# Acyl Carrier Protein from Actinoplanes: Substitutions in an 87-Residue Minibinder

The target is the acyl carrier protein from Actinoplanes.

Target sequence: MTVPDTSQLLDDIRVALAEVMGDEVLLAVEITEDTRFDDDLALESIEFVALGEYLREKYGDRVDFARFIAGMELDEIMSLTVGRLVQYIAGTLATV

Starting binder sequence: SIDRLLEILRSSSLDDALIFAFDYIRFIKRGPDSFEDLDEEFEEGDIPISEEDLREIWSFFVEAHESGEAKEVFDALKEAIKELADQ

Everything here, structures and rankings alike, was computed; no binding was measured in a laboratory.

Candidate 1. Two substitutions were made together in the starting design: L14→V in the binder's helix 2 and G45→N in its helix 3. The pair ranked higher and became the best design so far. Position 14 sat at the edge of the interface, with only a marginal approach to the target's A66 before and after. At position 45, glycine had no side chain to offer, whereas N45 rested against the target's I46. Binder residues L18 and I47 also gained contacts, L18 with the target's F65 and I69, and I47 with I46. The added contact at N45 may have helped, but the two changes were never separated, so neither can be given the credit.

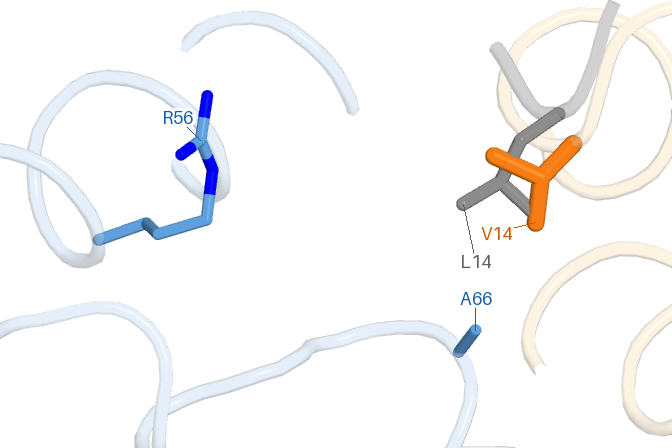
L14→V in the binder, with the target's R56 and A66; the old side chain is gray, the new one orange and the target blue. Only one of the repeated predictions is pictured each time, with dashes for its possible hydrogen bonds; the text follows the consensus of the predictions, so the two can differ.

Candidate 2. I47→L changed a loop residue of the binder. It ranked about the same, so I47 stayed. Isoleucine and leucine are equally greasy and nearly equal in size, and each touched the target's I46. That likeness probably explains why the swap made so little difference.

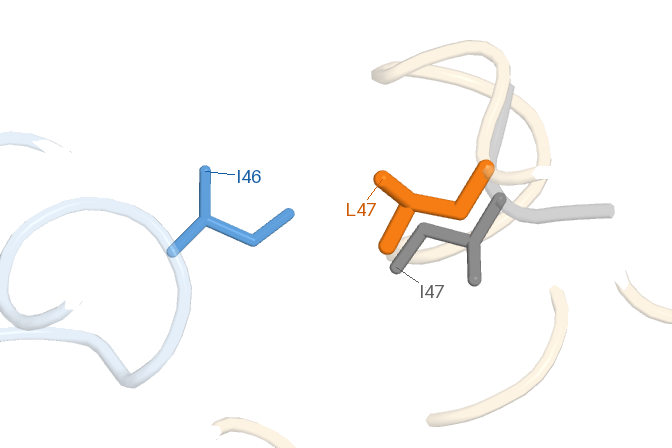
I47→L in the binder, beside the target's I46.

Candidate 3. D16→T replaced an acidic residue in helix 2 with a small, neutral, polar one. This candidate ranked higher, and T16 was carried forward. Neither side chain held a steady contact with the target, so the contacts do not explain the gain. One possibility is charge: the target's surface near the binder is rich in aspartate and glutamate, and removing a negative charge from the binder could ease repulsion at a distance.

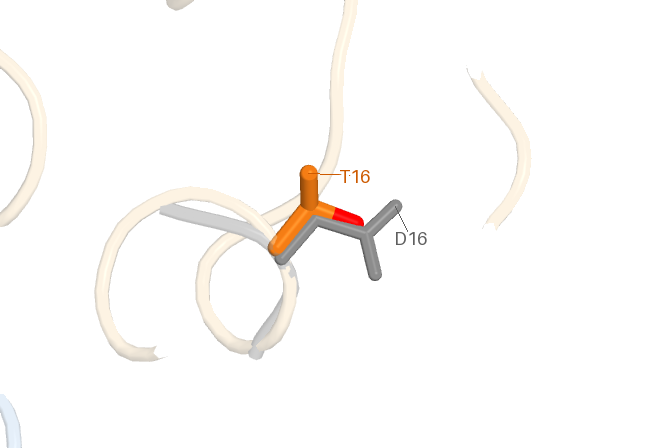
D16→T in the binder, with no target residue close enough to be shown.

Candidate 4. R26→F put a large aromatic ring in helix 2 where a positively charged side chain had been. It ranked lower, and R26 was kept. Counting contacts would have suggested the opposite, since R26 had no steady partner, while F26 lay against the target's D38, L43, E44, S45 and F48. Elsewhere, I19 lost its contact with S45. Two of F26's new neighbors, D38 and E44, are acidic, so giving up a positive charge there was plausibly a poor trade. New contacts are not automatically useful ones.

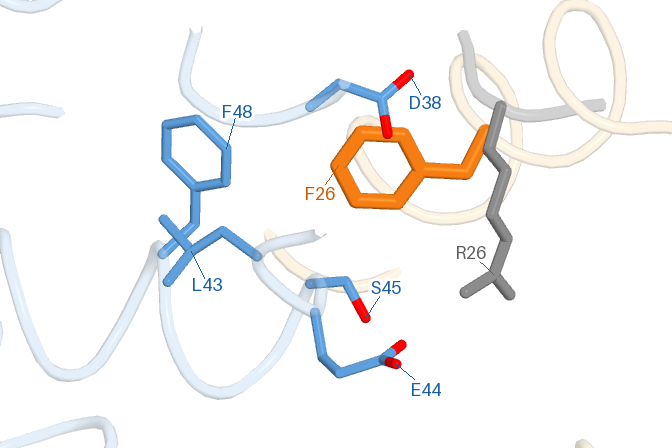
R26→F in the binder, near the target's D38, L43, E44, S45 and F48.

Candidate 5. F74→L trimmed an aromatic residue in helix 5 to a smaller aliphatic one. The ranking was about the same, and F74 remained. Phenylalanine had touched the target's E73, L74 and I77; leucine kept L74 and I77 but lost E73. Both side chains are hydrophobic, which may be what matters most against L74 and I77.

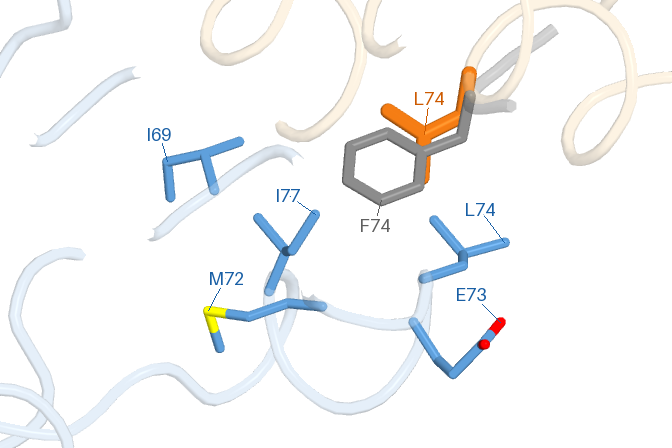
F74→L in the binder, near the target's I69, M72, E73, L74 and I77.

Candidate 6. A85→L enlarged a small residue near the end of helix 5. It ranked about the same, so alanine stayed in the best design so far. A85 had come only marginally near the target's D64 and A66, whereas L85 settled against A66 and R67. In helix 2, F22 gained I69 but lost L43 and E44, and I19 lost S45. The larger side chain's extra contacts may have been offset by these losses.

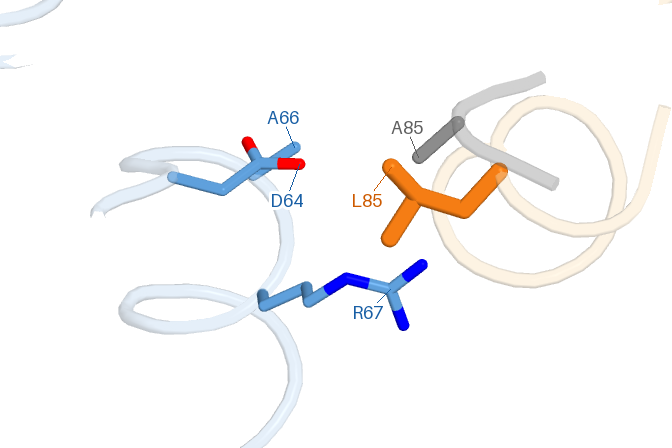
A85→L in the binder, near the target's D64, A66 and R67.

Candidate 7. A85→N tried a polar side chain at the same position. Again the candidate ranked about the same, and A85 was retained. The asparagine formed a hydrogen bond to the target's D64 and touched A66, but I19 lost its contacts with S45 and V49, and L18 lost F65. A hydrogen bond at the rim, where water can compete for the same partners, may add little.

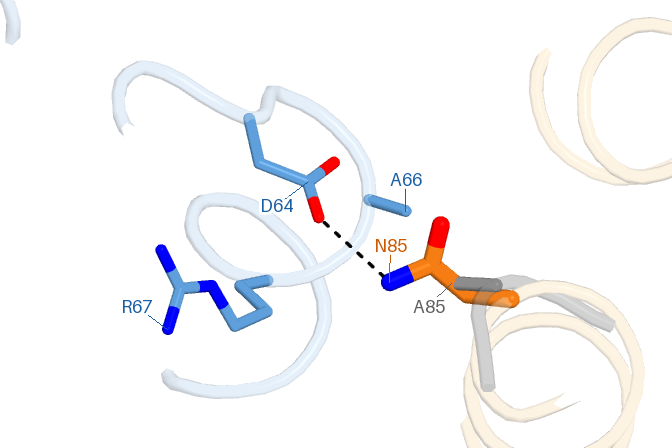
A85→N in the binder, near the target's D64, A66 and R67.

Candidate 8. R30→H changed a basic residue at the end of helix 2. It ranked about the same, leaving R30 in place. Arginine had made a salt bridge, a pairing of opposite charges, with the target's D38. Histidine made a hydrogen bond to D38 and rested against it. Both side chains can satisfy an acidic partner, which may be why the exchange was tolerated.

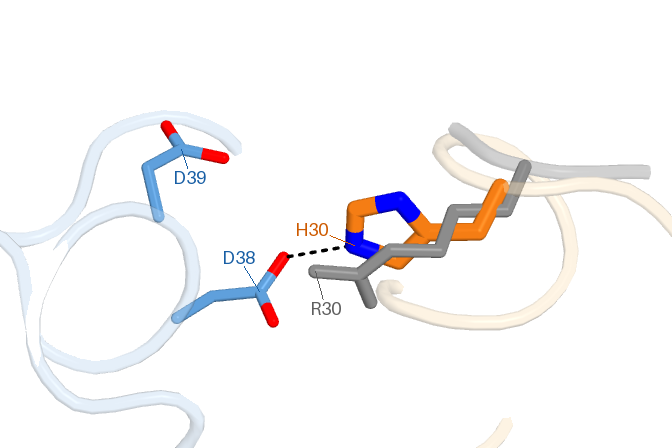
R30→H in the binder, beside the target's D38 and D39.

Candidate 9. A21→L enlarged another small residue in helix 2. This one ranked higher, and L21 entered the best design so far. The new side chain itself came only marginally close to the target's I69 and I77. Its neighbor F22 changed more, gaining F65 and I69 while losing L43, and the backbone of D23 gained a hydrogen bond to S45. Added hydrophobic bulk beside a greasy part of the target may have favored this arrangement, though L18 and I19 each lost a contact.

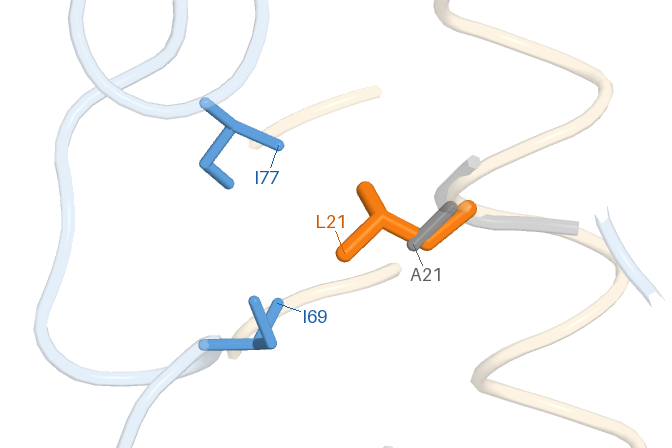
A21→L in the binder, near the target's I69 and I77.

Candidate 10. F74→L was tried again, now with L21 present. As before, it ranked about the same, and F74 stayed. Leucine kept only the contact with the target's L74, losing E73 and I77. K78 picked up a contact with I77 and A85 one with A66, while F22 lost F65 and I25 lost L74. The gains and losses may roughly have balanced.

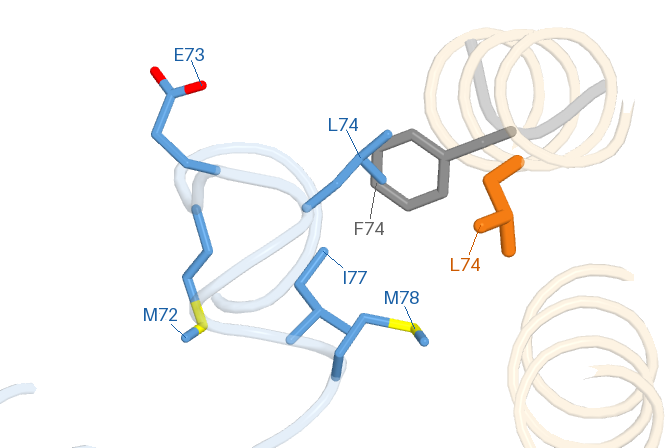
F74→L in the binder, near the target's M72, E73, L74, I77 and M78.

Candidate 11. A70→P placed a proline in helix 5. It ranked higher, and P70 was carried forward. Alanine had no steady contact there, but the larger proline ring rested against the target's L74. That added hydrophobic contact is a reasonable explanation, though proline's stiffness could also have contributed.

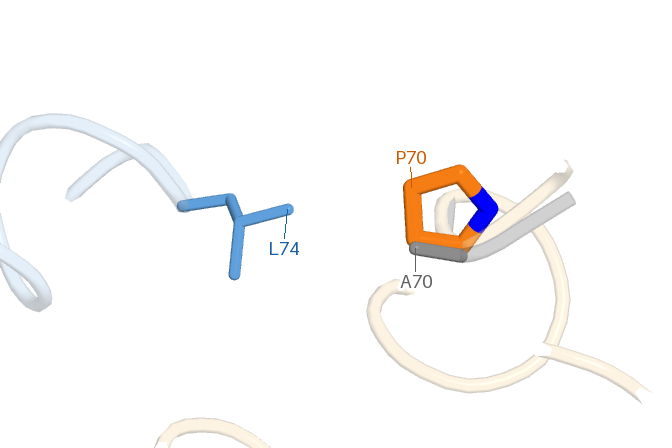
A70→P in the binder, beside the target's L74.

Candidate 12. Two helix 5 substitutions, L77→V and A85→L, were combined. The pair ranked far lower, and both were dropped. L85 again touched the target's A66 and R67, much as it had when tried alone. Position 77 had no steady target contact with either side chain, yet P70 lost L74 and I81 lost A66. The smaller valine may have disturbed the binder's own packing, but no candidate tested L77→V by itself, so the blame cannot be assigned firmly.

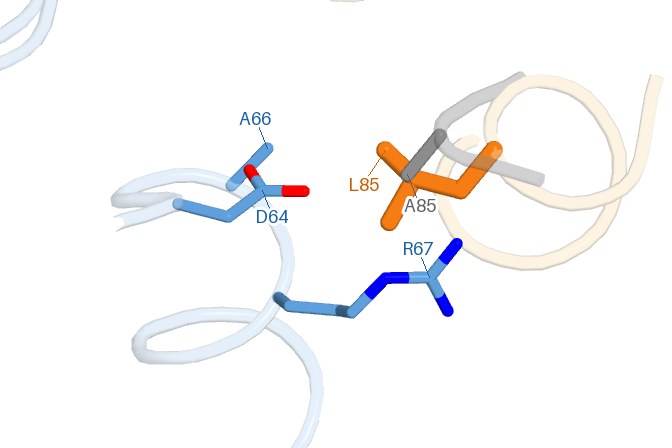
A85→L in the binder, near the target's D64, A66 and R67, from the candidate that also carried L77→V.

Candidate 13. K78→L replaced a charged residue in helix 5 with a hydrophobic one. It ranked about the same, and K78 was kept. The lysine had made a salt bridge with the target's E73, bonded to the backbone of M72 and touched A70. Leucine gave up all of these and touched I69 instead. Hydrophobic contact may have made up for the lost charge pairing.

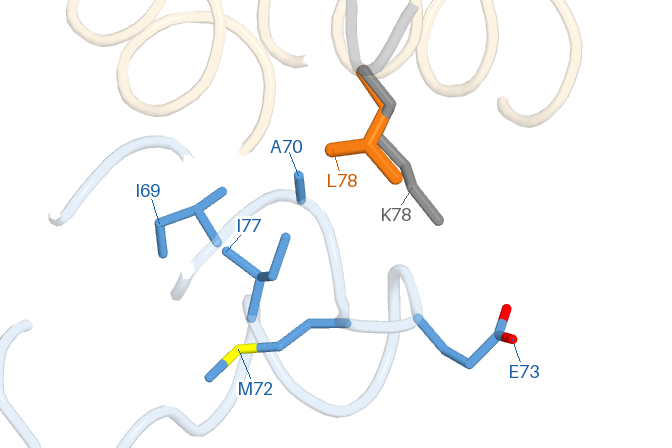
K78→L in the binder, near the target's I69, A70, M72, E73 and I77.

Candidate 14. E41→F put a bulky aromatic residue in helix 3 in place of an acidic one. It ranked far lower, and E41 remained. The glutamate had come only marginally near the target's S45, and F41 found no steady contact at all. Losses appeared elsewhere: N45 no longer touched I46, P70 no longer touched L74, and F22 lost F65. A large ring without a partner on the target may have disturbed the fit, although the contacts cannot prove it.

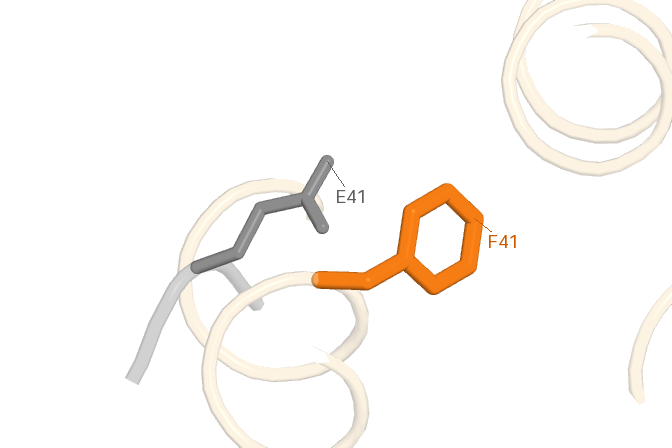
E41→F in the binder, with the old binder laid onto the new pose and no target residue close enough to be shown.

Candidate 15. R30→H and F74→I were made together, in helices 2 and 5. The pair ranked lower, and neither was kept. H30 held a hydrogen bond to the target's D38 in place of arginine's salt bridge. I74 touched only L74, without F74's contacts to E73 and I77, and P70 lost L74. R30→H had been neutral alone in an earlier background, so the isoleucine or the combination may be responsible; the data do not say which.

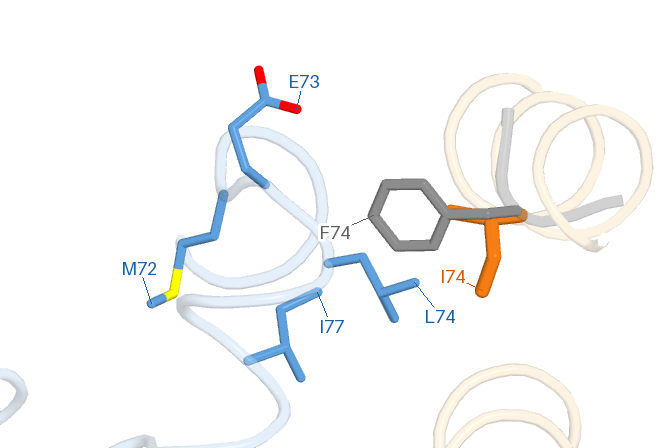
F74→I in the binder, near the target's M72, E73, L74 and I77, from the candidate that also carried R30→H.

Candidate 16. I25→V shortened a hydrophobic side chain in helix 2. It ranked about the same, so I25 stayed. Both versions touched the target's L74, I77 and M78. Valine is only slightly smaller and just as nonpolar, which probably accounts for the small effect.

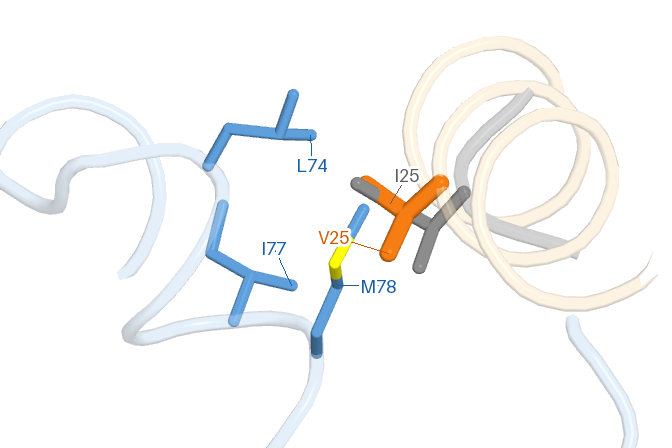
I25→V in the binder, near the target's L74, I77 and M78.

Candidate 17. Y24→F in helix 2 was joined with A85→L in helix 5. The pair ranked higher and was carried forward. Position 24 had no steady target contact before or after; the change simply removed a hydroxyl group. L85 touched the target's A66 and R67, while L18 and I19 gained V49 and F22 gained I77. A85→L had been neutral alone in an earlier background, so Y24→F or the pairing may matter, but this was not isolated.

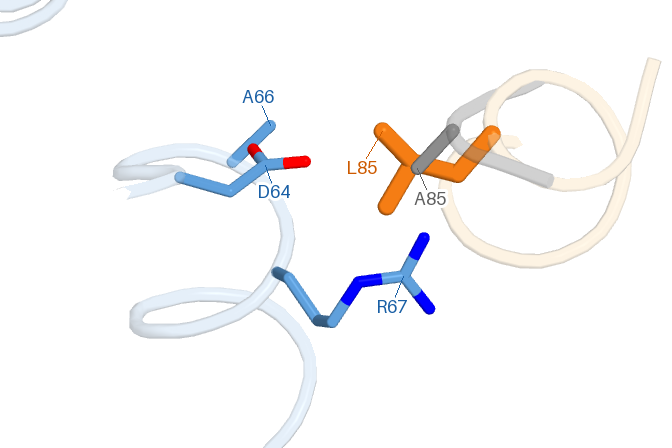
A85→L in the binder, near the target's D64, A66 and R67, from the candidate that also carried Y24→F.

Candidate 17 is the best design overall. It ranked far higher than the starting design and carries L14→V, D16→T, A21→L, Y24→F, G45→N, A70→P and A85→L.

Final binder sequence: SIDRLLEILRSSSVDTALIFLFDFIRFIKRGPDSFEDLDEEFEENDIPISEEDLREIWSFFVEAHESGEPKEVFDALKEAIKELLDQ

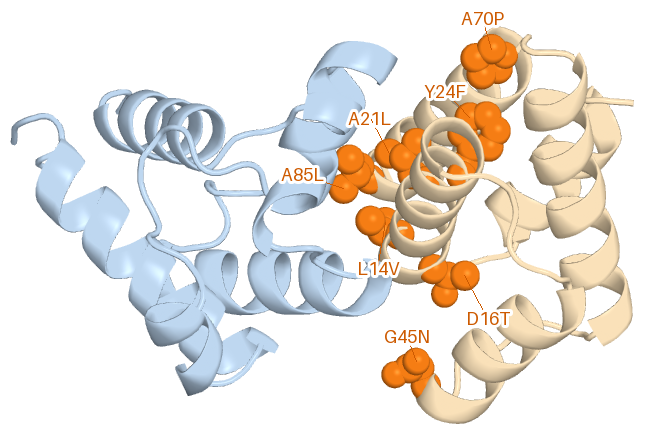
The whole final complex, with the target pale blue, the binder pale orange and the side chains that differ from the start shown as orange spheres.

The predictions favor a binder that sets a hydrophobic face against the target's F48, V49, F65, A66, I69, L74, I77 and M78. Helix 2 supplies much of it through L18, I19, F22 and I25, and helix 5 adds P70, F74, I81 and L85. Position 25 accepted valine, and position 74 accepted leucine twice; isoleucine at 74 remains doubtful, having been tried only alongside R30→H. Leucine at 21 and proline at 70 were each favored alone.

Around that face, the target's acidic D38, D39 and E73 suit basic partners. K29 and R30 pair with the first two, and K78 with E73, though histidine at 30 and leucine at 78 were each tolerated alone. Phenylalanine is best avoided at positions 26 and 41, and L77→V deserves caution. Position 85 depends on its company: leucine there was neutral alone, poor with L77→V and favorable with Y24→F.